The starting design is a 72-residue minibinder that lays its first two helices against a largely helical face of its target, a ribonuclease H-like domain-containing protein. All structures and binding outcomes described here come from computation, not measurement.

Target sequence: MTGTVALDIETISPNLGDGENVDFMDSRDFQLVAVGVGHRLTPDSDIEIDVLWRSGIEDGDEYELLCELVYWLTERHADELITYNGVNFDLRHIRGRAQILADAVGDETLPEAVHVALQRPSYHRDLMHDIISQHGYRMSLEDAVEEHTGARPPAFSWNGETIGNGDIPRLAQKWLTHRSGLADLGDRAPQLRNTLENYIRADIEPLFRLHDNLDR

Starting design: SRRKRLLRKMRRLVKRLAEDPSVPTEFLKVLFNPLQGMKRVWKEADGGDGDDEEEAEADAQDAALKKMIWNR

Predicted complex (target, then binder):
């Protein structure tokens, strides 16, 4: 096996009100706002990392993001797809959103196109499964990376406070609303975009490091 | 626009893959269908105010591409 792709989705839940809980199994509760992607042609190659961004708040903009993902995956050769909890989250919701958006925009071809693009690597390795198998319990990606490689992924701040996974949906929705012209973040817009991009990118390289470490 | 650029990139990619005999024809058919889907979806979203000359040329390219794929 020589080529590897990685992905990690970021979501927003704009249809849920305050105090409502997401149903983690229900793709109606999760809209895609960005997809972090990585590609390594061989184990010795540099990792190409990118963030695919939703361009606006409309269904057609999320549809565009999925089409960009299909293009990105199809253009690249890989034998393996790696994710962290992707069986239960990332791949579930990519497929689920493809069906929802196919209905919403009237493009019945989208679910099969997404399915075929995700299945081009002949093997999918969900690294959380390896962690559970080795340790007997679940770990965050950050904890697994630190445990297995000795280094913790970097932390990021917004407005003087360290941001965590729980902050990303709110901040990403603010950015998306600004990008759509429905809000004005003023001079702070580039800084928010850069912070979000750096946060999303920071989860991709560690997937490759964890993958390689779990092999030896 | 970003959407037009994605359409051009996808068209180019499908054509490149169609010229590679190791790529299965059924895979190319699956990729060609969303190319047409994107064209229709984004034409409807734009209210049909695209460049008619550019659209006709793109349609001609896609017709040739369809023929190439289905005649492999």
């Amino acid at each position: 096996m020589t080529g590897t792709v990685a992905l990690d989705i970021e979501t927003i839940s704009p249809n849920l009100g305050d105090g409502e809980n997401v149903d983690f199994m229900d793709s109606r509760d999760f809209q895609l706002v960005a997809v972090g992607v990585g590609h390594r042609l061989t184990p010795d190659s540099d990792i190409e990392i990118d963030v695919l961004w939703r361009s606006g708040i409309e269904d057609g903009d999320e549809y565009e993001l999925l089409c960009e993902l299909v293009y990105w995956l199809t253009e690249r050769h890989a034998d393996e797809l790696i994710t962290y909890n992707g069986v239960n989250f990332d791949l579930r919701h990519i497929r689920g959103r493809a069906q929802i958006l196919a209905d919403a925009v009237g493009d019945e071809t989208l679910p099969e196109a997404v399915h075929v693009a995700l299945q081009r690597p002949s093997y999918h390795r969900d690294l959380m499964h390896d962690i559970i198998s080795q340790h007997g319990y679940r770990m965050s990606l950050e904890d697994a990376v630190e445990e297995h490689t000795g280094a913790r992924p970097p932390a990021f701040s917004w407005n003087g406070e360290t941001i965590g996974n729980g902050d990303i949906p709110r901040l990403a929705q603010k950015w998306l609303t600004h990008r759509s012209g429905l809000a004005d973040l003023g001079d702070r817009a580039p800084q928010l975009r850069n912070t979000l991009e750096n946060y999303i990118r920071a989860d991709i390289e560690p997937l490759f490091r964890l993958h390689d470490n779990l092999d030896r | 626009s970003r959407r037009k650029r994605l359409l051009r990139k996808m068209r180019r990619l499908v054509k490149r893959l169609a010229e590679d005999p190791s790529v299965p024809t059924e895979f190319l058919k699956v990729l060609f269908n969303p190319l047409q889907g994107m064209k229709r979806v984004w034409k409807e979203a734009d209210g049909g105010d695209g460049d008619d000359e550019e659209e006709a040329e793109a349609d001609a390219q896609d017709a040739a591409l369809k023929k190439m794929i289905w005649n492999r």

On binder helix 1, Arg2, Arg3 and Lys9 form salt bridges among the target's Asp61, Glu64 and Glu68, while Leu6, Lys9, Met10 and Leu13 surround its Tyr71. Helix 2 runs from Phe27, against target Val116 and Arg120, to Trp42, against target Tyr63. Each mutant is compared with the template, the best design so far.

Binder Trp42, on helix 2, rests against the target's Tyr63 and Glu64. What does Trp42Phe do?

The substitution is expected to enhance affinity, and the mutant becomes the template. Phenylalanine keeps the same partners, while binder Arg3 gains a hydrogen bond to the backbone of target Gly60 and binder Arg2 stops packing on Glu64. Tryptophan's bulk may have kept the neighboring helix from settling.

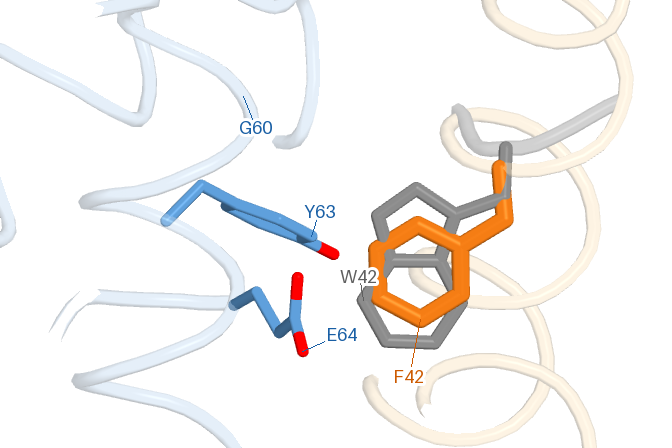
Trp42Phe beside target Gly60, Tyr63 and Glu64, with the old side chain gray, the new one orange and target residues blue. In every panel, a dashed line is a polar contact in that particular model; the text goes by what most predictions agree on, which may be fewer bonds.

On helix 1, binder Lys9 pairs with target Glu68 and leans on Tyr71. How does Lys9Thr fare?

It is predicted to diminish binding sharply and is discarded. Threonine makes no lasting contact, and binder Arg2 and Arg3 lose their hydrogen bonds to the target backbone, though Val14, Val30 and Leu31 pick up contacts. Beyond removing a salt bridge, threonine branches close to the backbone, which suits helices poorly and may shift how this one sits.

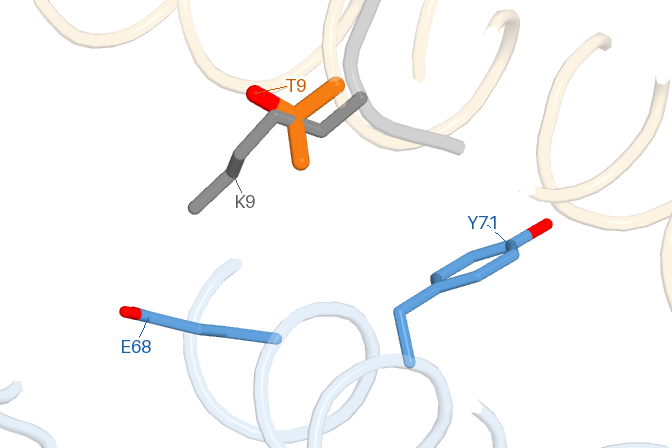
Lys9Thr with target Glu68 and Tyr71.

Binder Pro34, within helix 2, touches target Ala113. What follows from Pro34Phe?

This mutant is predicted to boost binding and takes over as template, carrying Phe42 with it. The ring reaches target Cys67, Val70 and Leu110 as well as Ala113. Binder Arg40 gains a salt bridge to target Asp107, while binder Asn33 and Met38 let go of Thr109 and Tyr63, respectively. The gain may come from covering a hydrophobic patch, from removing a proline that interrupts helical hydrogen bonding, or both.

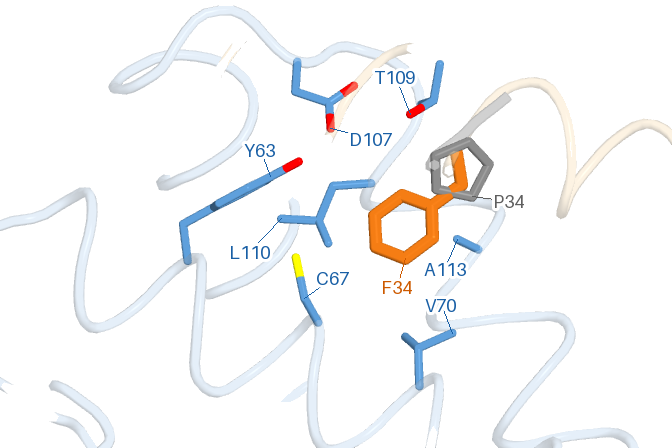
Pro34Phe with target Cys67, Val70, Leu110 and Ala113.

Binder Leu13 lies against target Tyr71, Thr74 and Glu75. What happens when Leu13Gly removes its side chain?

Affinity is expected to stay about the same, so the template stands. Glycine only grazes Glu75, but binder Arg16 now forms a salt bridge with that residue, perhaps offsetting the lost packing.

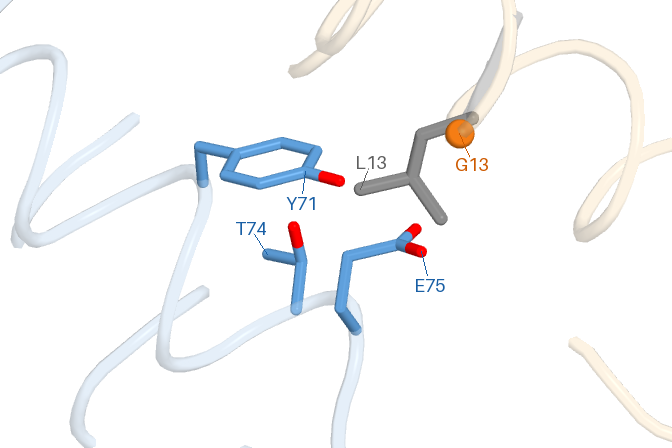
Leu13Gly with target Tyr71, Thr74 and Glu75.

What about Lys67Ala, on binder helix 3, where the lysine has no stable contact with the target?

Predicted binding hardly moves, and lysine stays. Alanine makes no contact either, as fits a position away from the interface.

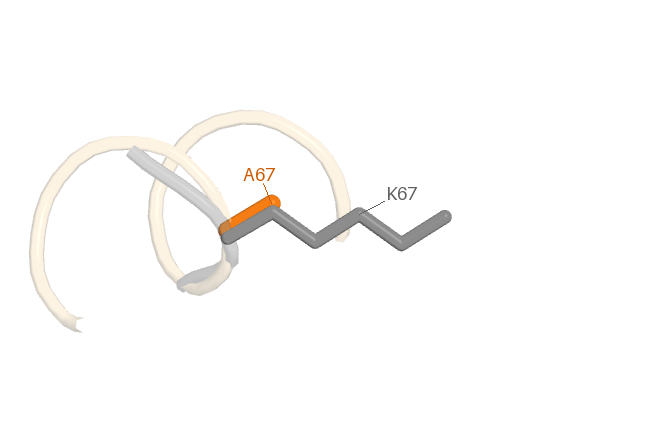
Lys67Ala, with no target residue near enough to draw.

Binder Phe42 sits against target Tyr63 and Glu64. What is the effect of Phe42Ala?

Little change in affinity is expected, and the template keeps phenylalanine. Alanine loses both partners, binder Arg2 releases Glu64, and binder Arg3 loses its bond to Gly60. The contacts do not explain this tolerance, but it suggests that the earlier gain owed more to removing tryptophan than to phenylalanine's own packing.

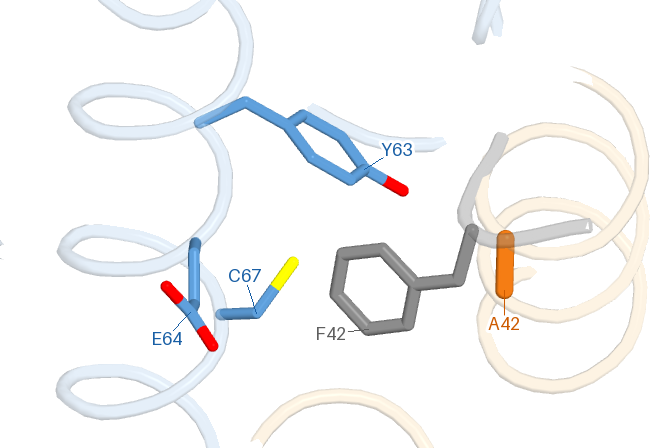
Phe42Ala with target Tyr63, Glu64 and Cys67.

In the template, binder Arg2 hydrogen-bonds to the backbone of target Trp53 and pairs with Glu64 and Glu68, but lies near the like-charged Arg179. How does Arg2His compare?

It is predicted to leave binding much as it is, and is not adopted. Histidine packs against and hydrogen-bonds to Glu64 alone. Relief from repulsion by Arg179 may balance the lost attractions.

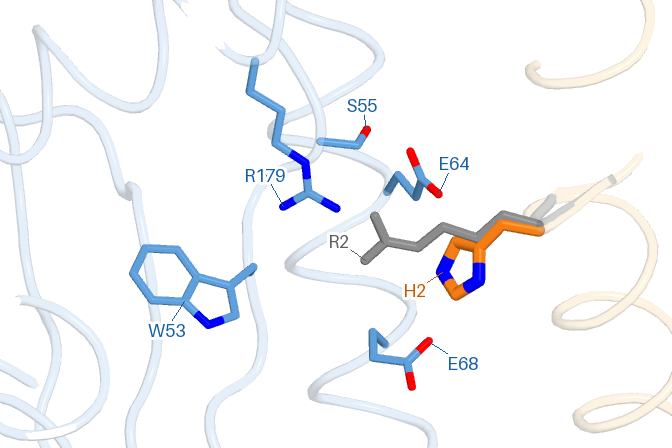
Arg2His with target Trp53, Glu64, Glu68 and Arg179.

Binder Arg16, on helix 1, just brushes target Glu75. What does Arg16Lys bring?

No real shift in affinity is expected, so arginine remains. Lysine keeps the charge but finds no steady partner, and so faint a contact probably had little to contribute.

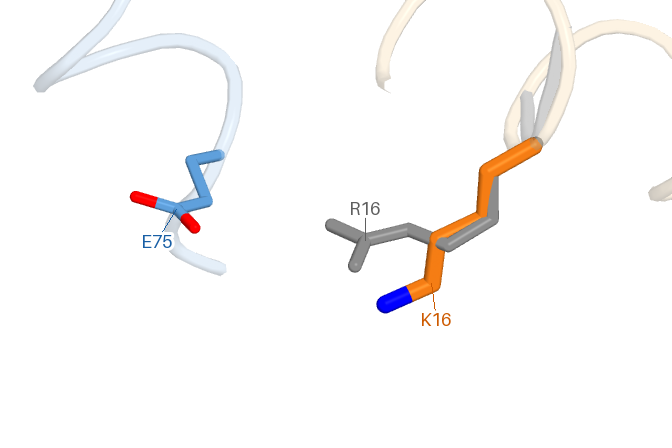
Arg16Lys with target Glu75.

Binder Phe34 covers target Cys67, Val70, Leu110 and Ala113. What happens with the smaller, more polar ring of Phe34His?

The mutant is predicted to bind about as well as the template, which is retained. Histidine touches only Ala113, as proline did. The wider hydrophobic contact therefore seems dispensable, and removing proline may account for much of the earlier gain.

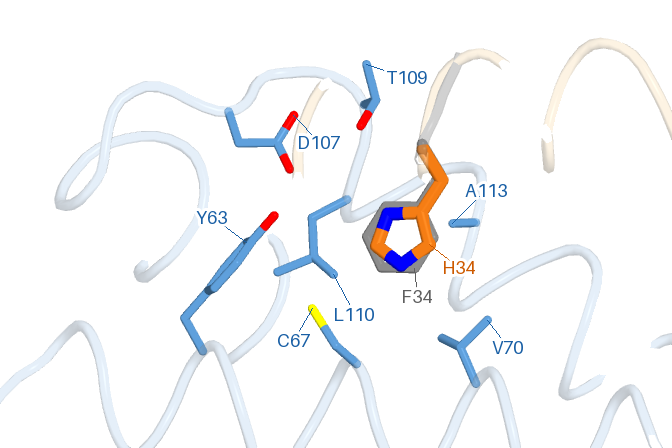
Phe34His with target Cys67, Val70, Leu110 and Ala113.

Gly50 lies in a binder loop with no lasting target contact. What does Gly50Asp do?

Expected affinity is essentially unchanged, and glycine stays. Aspartate also finds no partner, so its charge is probably too remote to matter.

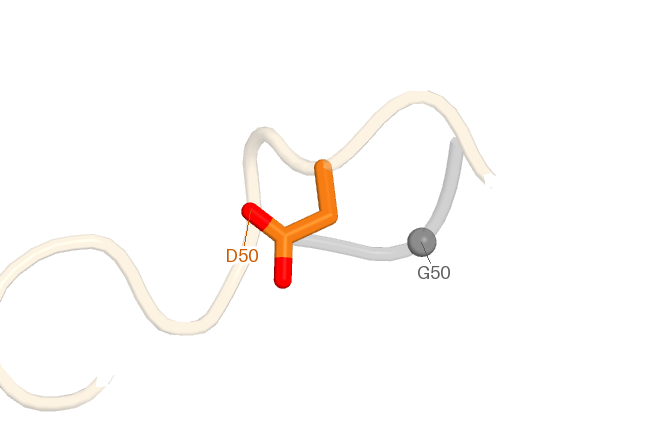
Gly50Asp, with the old binder laid onto the new pose and no target residue close enough to show.

Arg16Val takes the charge from the binder residue that skims target Glu75. With what result?

Binding is predicted to hold roughly level, leaving the template in place. Valine makes no steady contact, and binder Arg40 loses its salt bridge to target Asp107. Neither interaction appears essential.

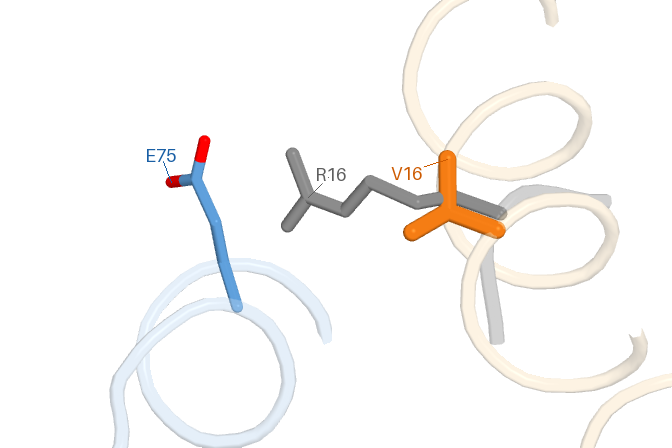
Arg16Val with target Glu75.

In the current template, binder Lys9 rests on target Tyr71 without a salt bridge to Glu68. How does Lys9Ser fare?

This substitution is expected to have little effect on affinity and is set aside. Serine still touches Tyr71. The contrast with threonine may reflect serine's lack of branching, or a template that no longer uses the salt bridge.

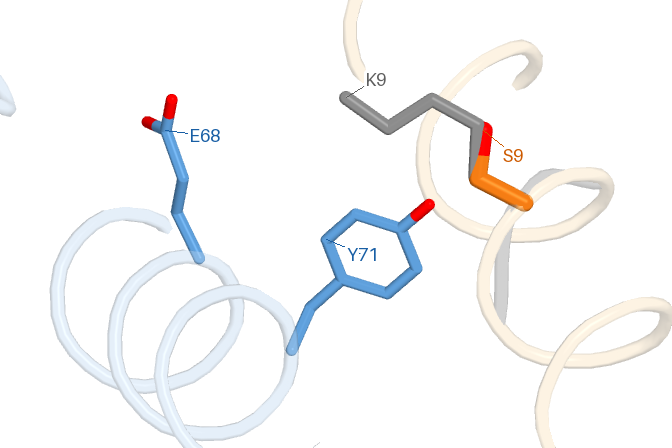
Lys9Ser with target Glu68 and Tyr71.

What if Arg2Asn replaces the binder arginine that reaches target Trp53, Glu64 and Glu68?

Predicted binding is similar, and the template is unchanged. Asparagine makes only glancing contact with Glu64. As with histidine, losing the salt bridges may cost little because the repulsion from target Arg179 goes too.

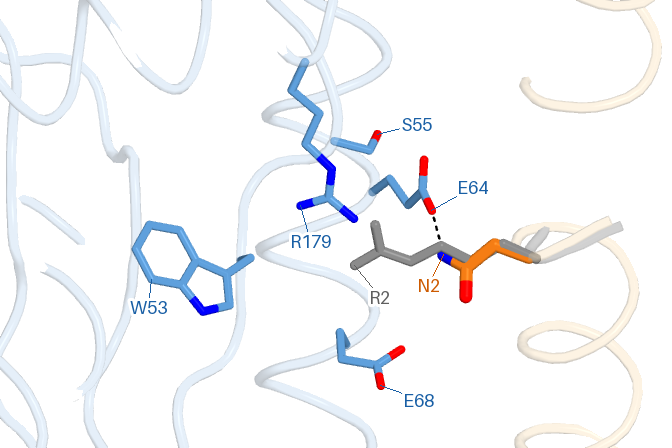
Arg2Asn with target Trp53, Glu64, Glu68 and Arg179.

Binder Phe27, on helix 2, nestles against target Thr74, Val116 and Arg120. What does the added hydroxyl of Phe27Tyr do?

The expected affinity is comparable, so phenylalanine is kept. Tyrosine packs on Val116 and Arg120 and hydrogen-bonds to the latter, but leaves Thr74, apparently an even trade.

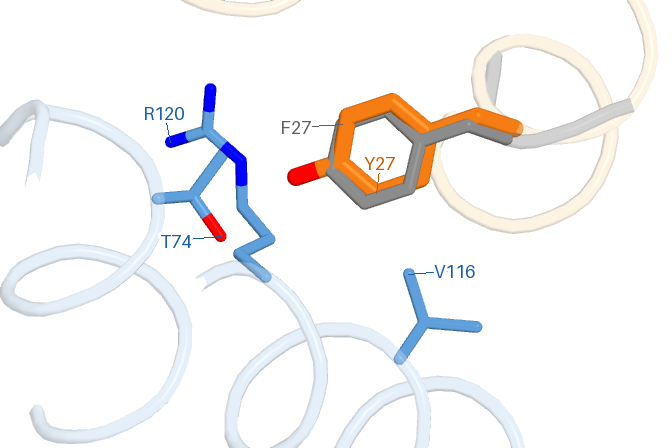
Phe27Tyr with target Thr74, Val116 and Arg120.

Arg2Gln puts a longer amide in place of the binder's links to target Trp53, Glu64 and Glu68. How does it compare?

It is predicted neither to boost nor to diminish binding appreciably, and is not carried forward. Glutamine scarcely reaches Glu64. Together, the substitutions here suggest that arginine's many interactions yield little net benefit.

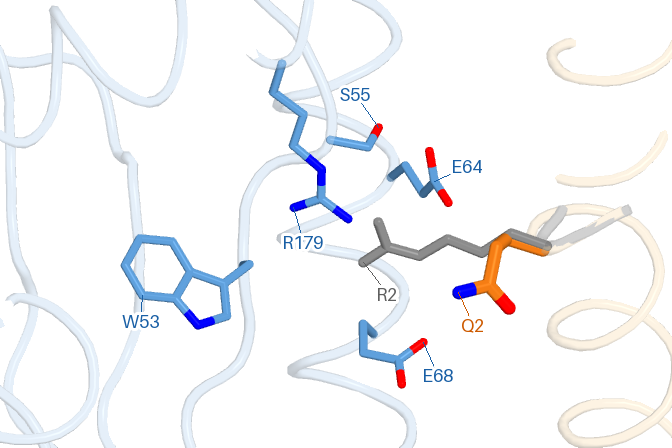
Arg2Gln with target Trp53, Glu64, Glu68 and Arg179.

What comes of Leu13Ala, which shortens the binder side chain lying on target Tyr71, Thr74 and Glu75?

Affinity is expected to remain close to that of the template, which stands. Alanine still meets Tyr71 and Glu75, though both it and binder Phe27 now miss Thr74. As with glycine, binder Arg16 pairs with Glu75 and may compensate.

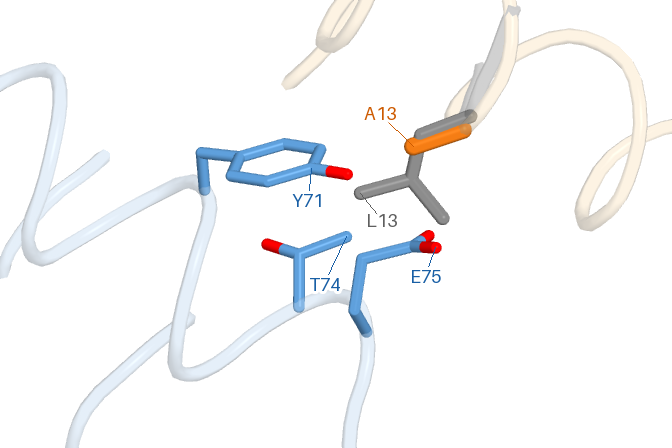
Leu13Ala with target Tyr71, Thr74 and Glu75.

Binder Val41, on helix 2, contacts target Tyr63, Val105 and Asp107. What is the outcome of Val41His?

No clear change in binding is predicted, and valine stays. Histidine keeps Tyr63 and Val105 but not Asp107, while binder Arg3 loses its bond to Gly60 and its packing on Glu64. The site seems open enough for a polar ring.

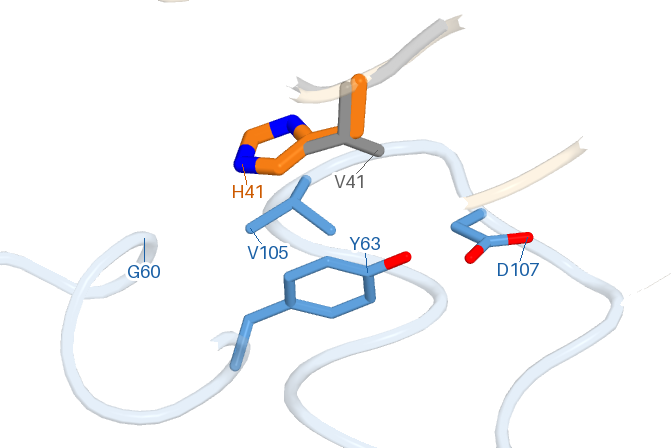
Val41His with target Gly60, Tyr63, Val105 and Asp107.

How does Lys9Phe fare, placing an aromatic ring where the binder's lysine leans on target Tyr71?

It is expected to leave affinity about level and is not taken up. Phenylalanine also packs on Tyr71, so in this template the position appears to need neither a charge nor a particular size.

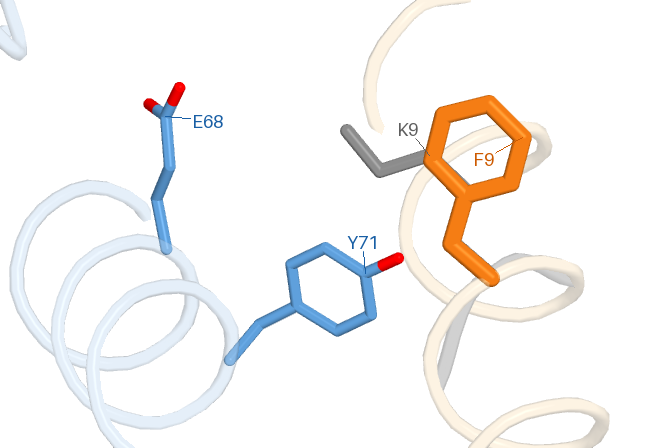
Lys9Phe with target Glu68 and Tyr71.

The best design overall carries Trp42Phe and Pro34Phe. It is predicted to bind better than the starting design, with a confidently modelled interface.

Final design: SRRKRLLRKMRRLVKRLAEDPSVPTEFLKVLFNFLQGMKRVFKEADGGDGDDEEEAEADAQDAALKKMIWNR

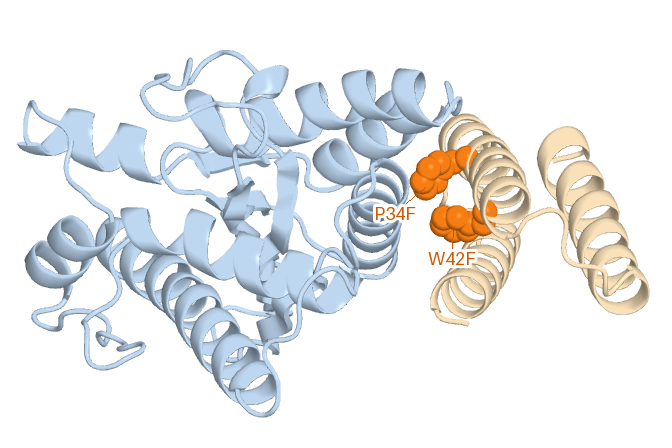
The final complex, with the target pale blue, the binder pale orange and side chains that differ from the start as orange spheres.

For this target, the predictions favor two helices presenting mostly hydrophobic side chains. Binder Leu6 and Met10 lie on target Tyr71, and Val30, Phe34 and Met38 cover the surface around Cys67, Val70, Leu110 and Ala113. Binder Arg3 meets the acidic Asp61 and Glu64. Positions 3, 6, 10, 30 and 38 were never varied, so their importance is inferred from contacts alone.

The clearest predicted preferences are for phenylalanine or histidine over proline at binder position 34, and for something smaller than tryptophan at 42, beside target Tyr63. Either phenylalanine or tyrosine suits 27, and positions 2, 13, 16 and 41 accept the alternatives tried, taken singly. Threonine at 9 is best avoided, although it was tried only in an earlier template. Extra contacts alone are a poor guide, since several salt bridges and packing interactions can go with little change in predicted affinity.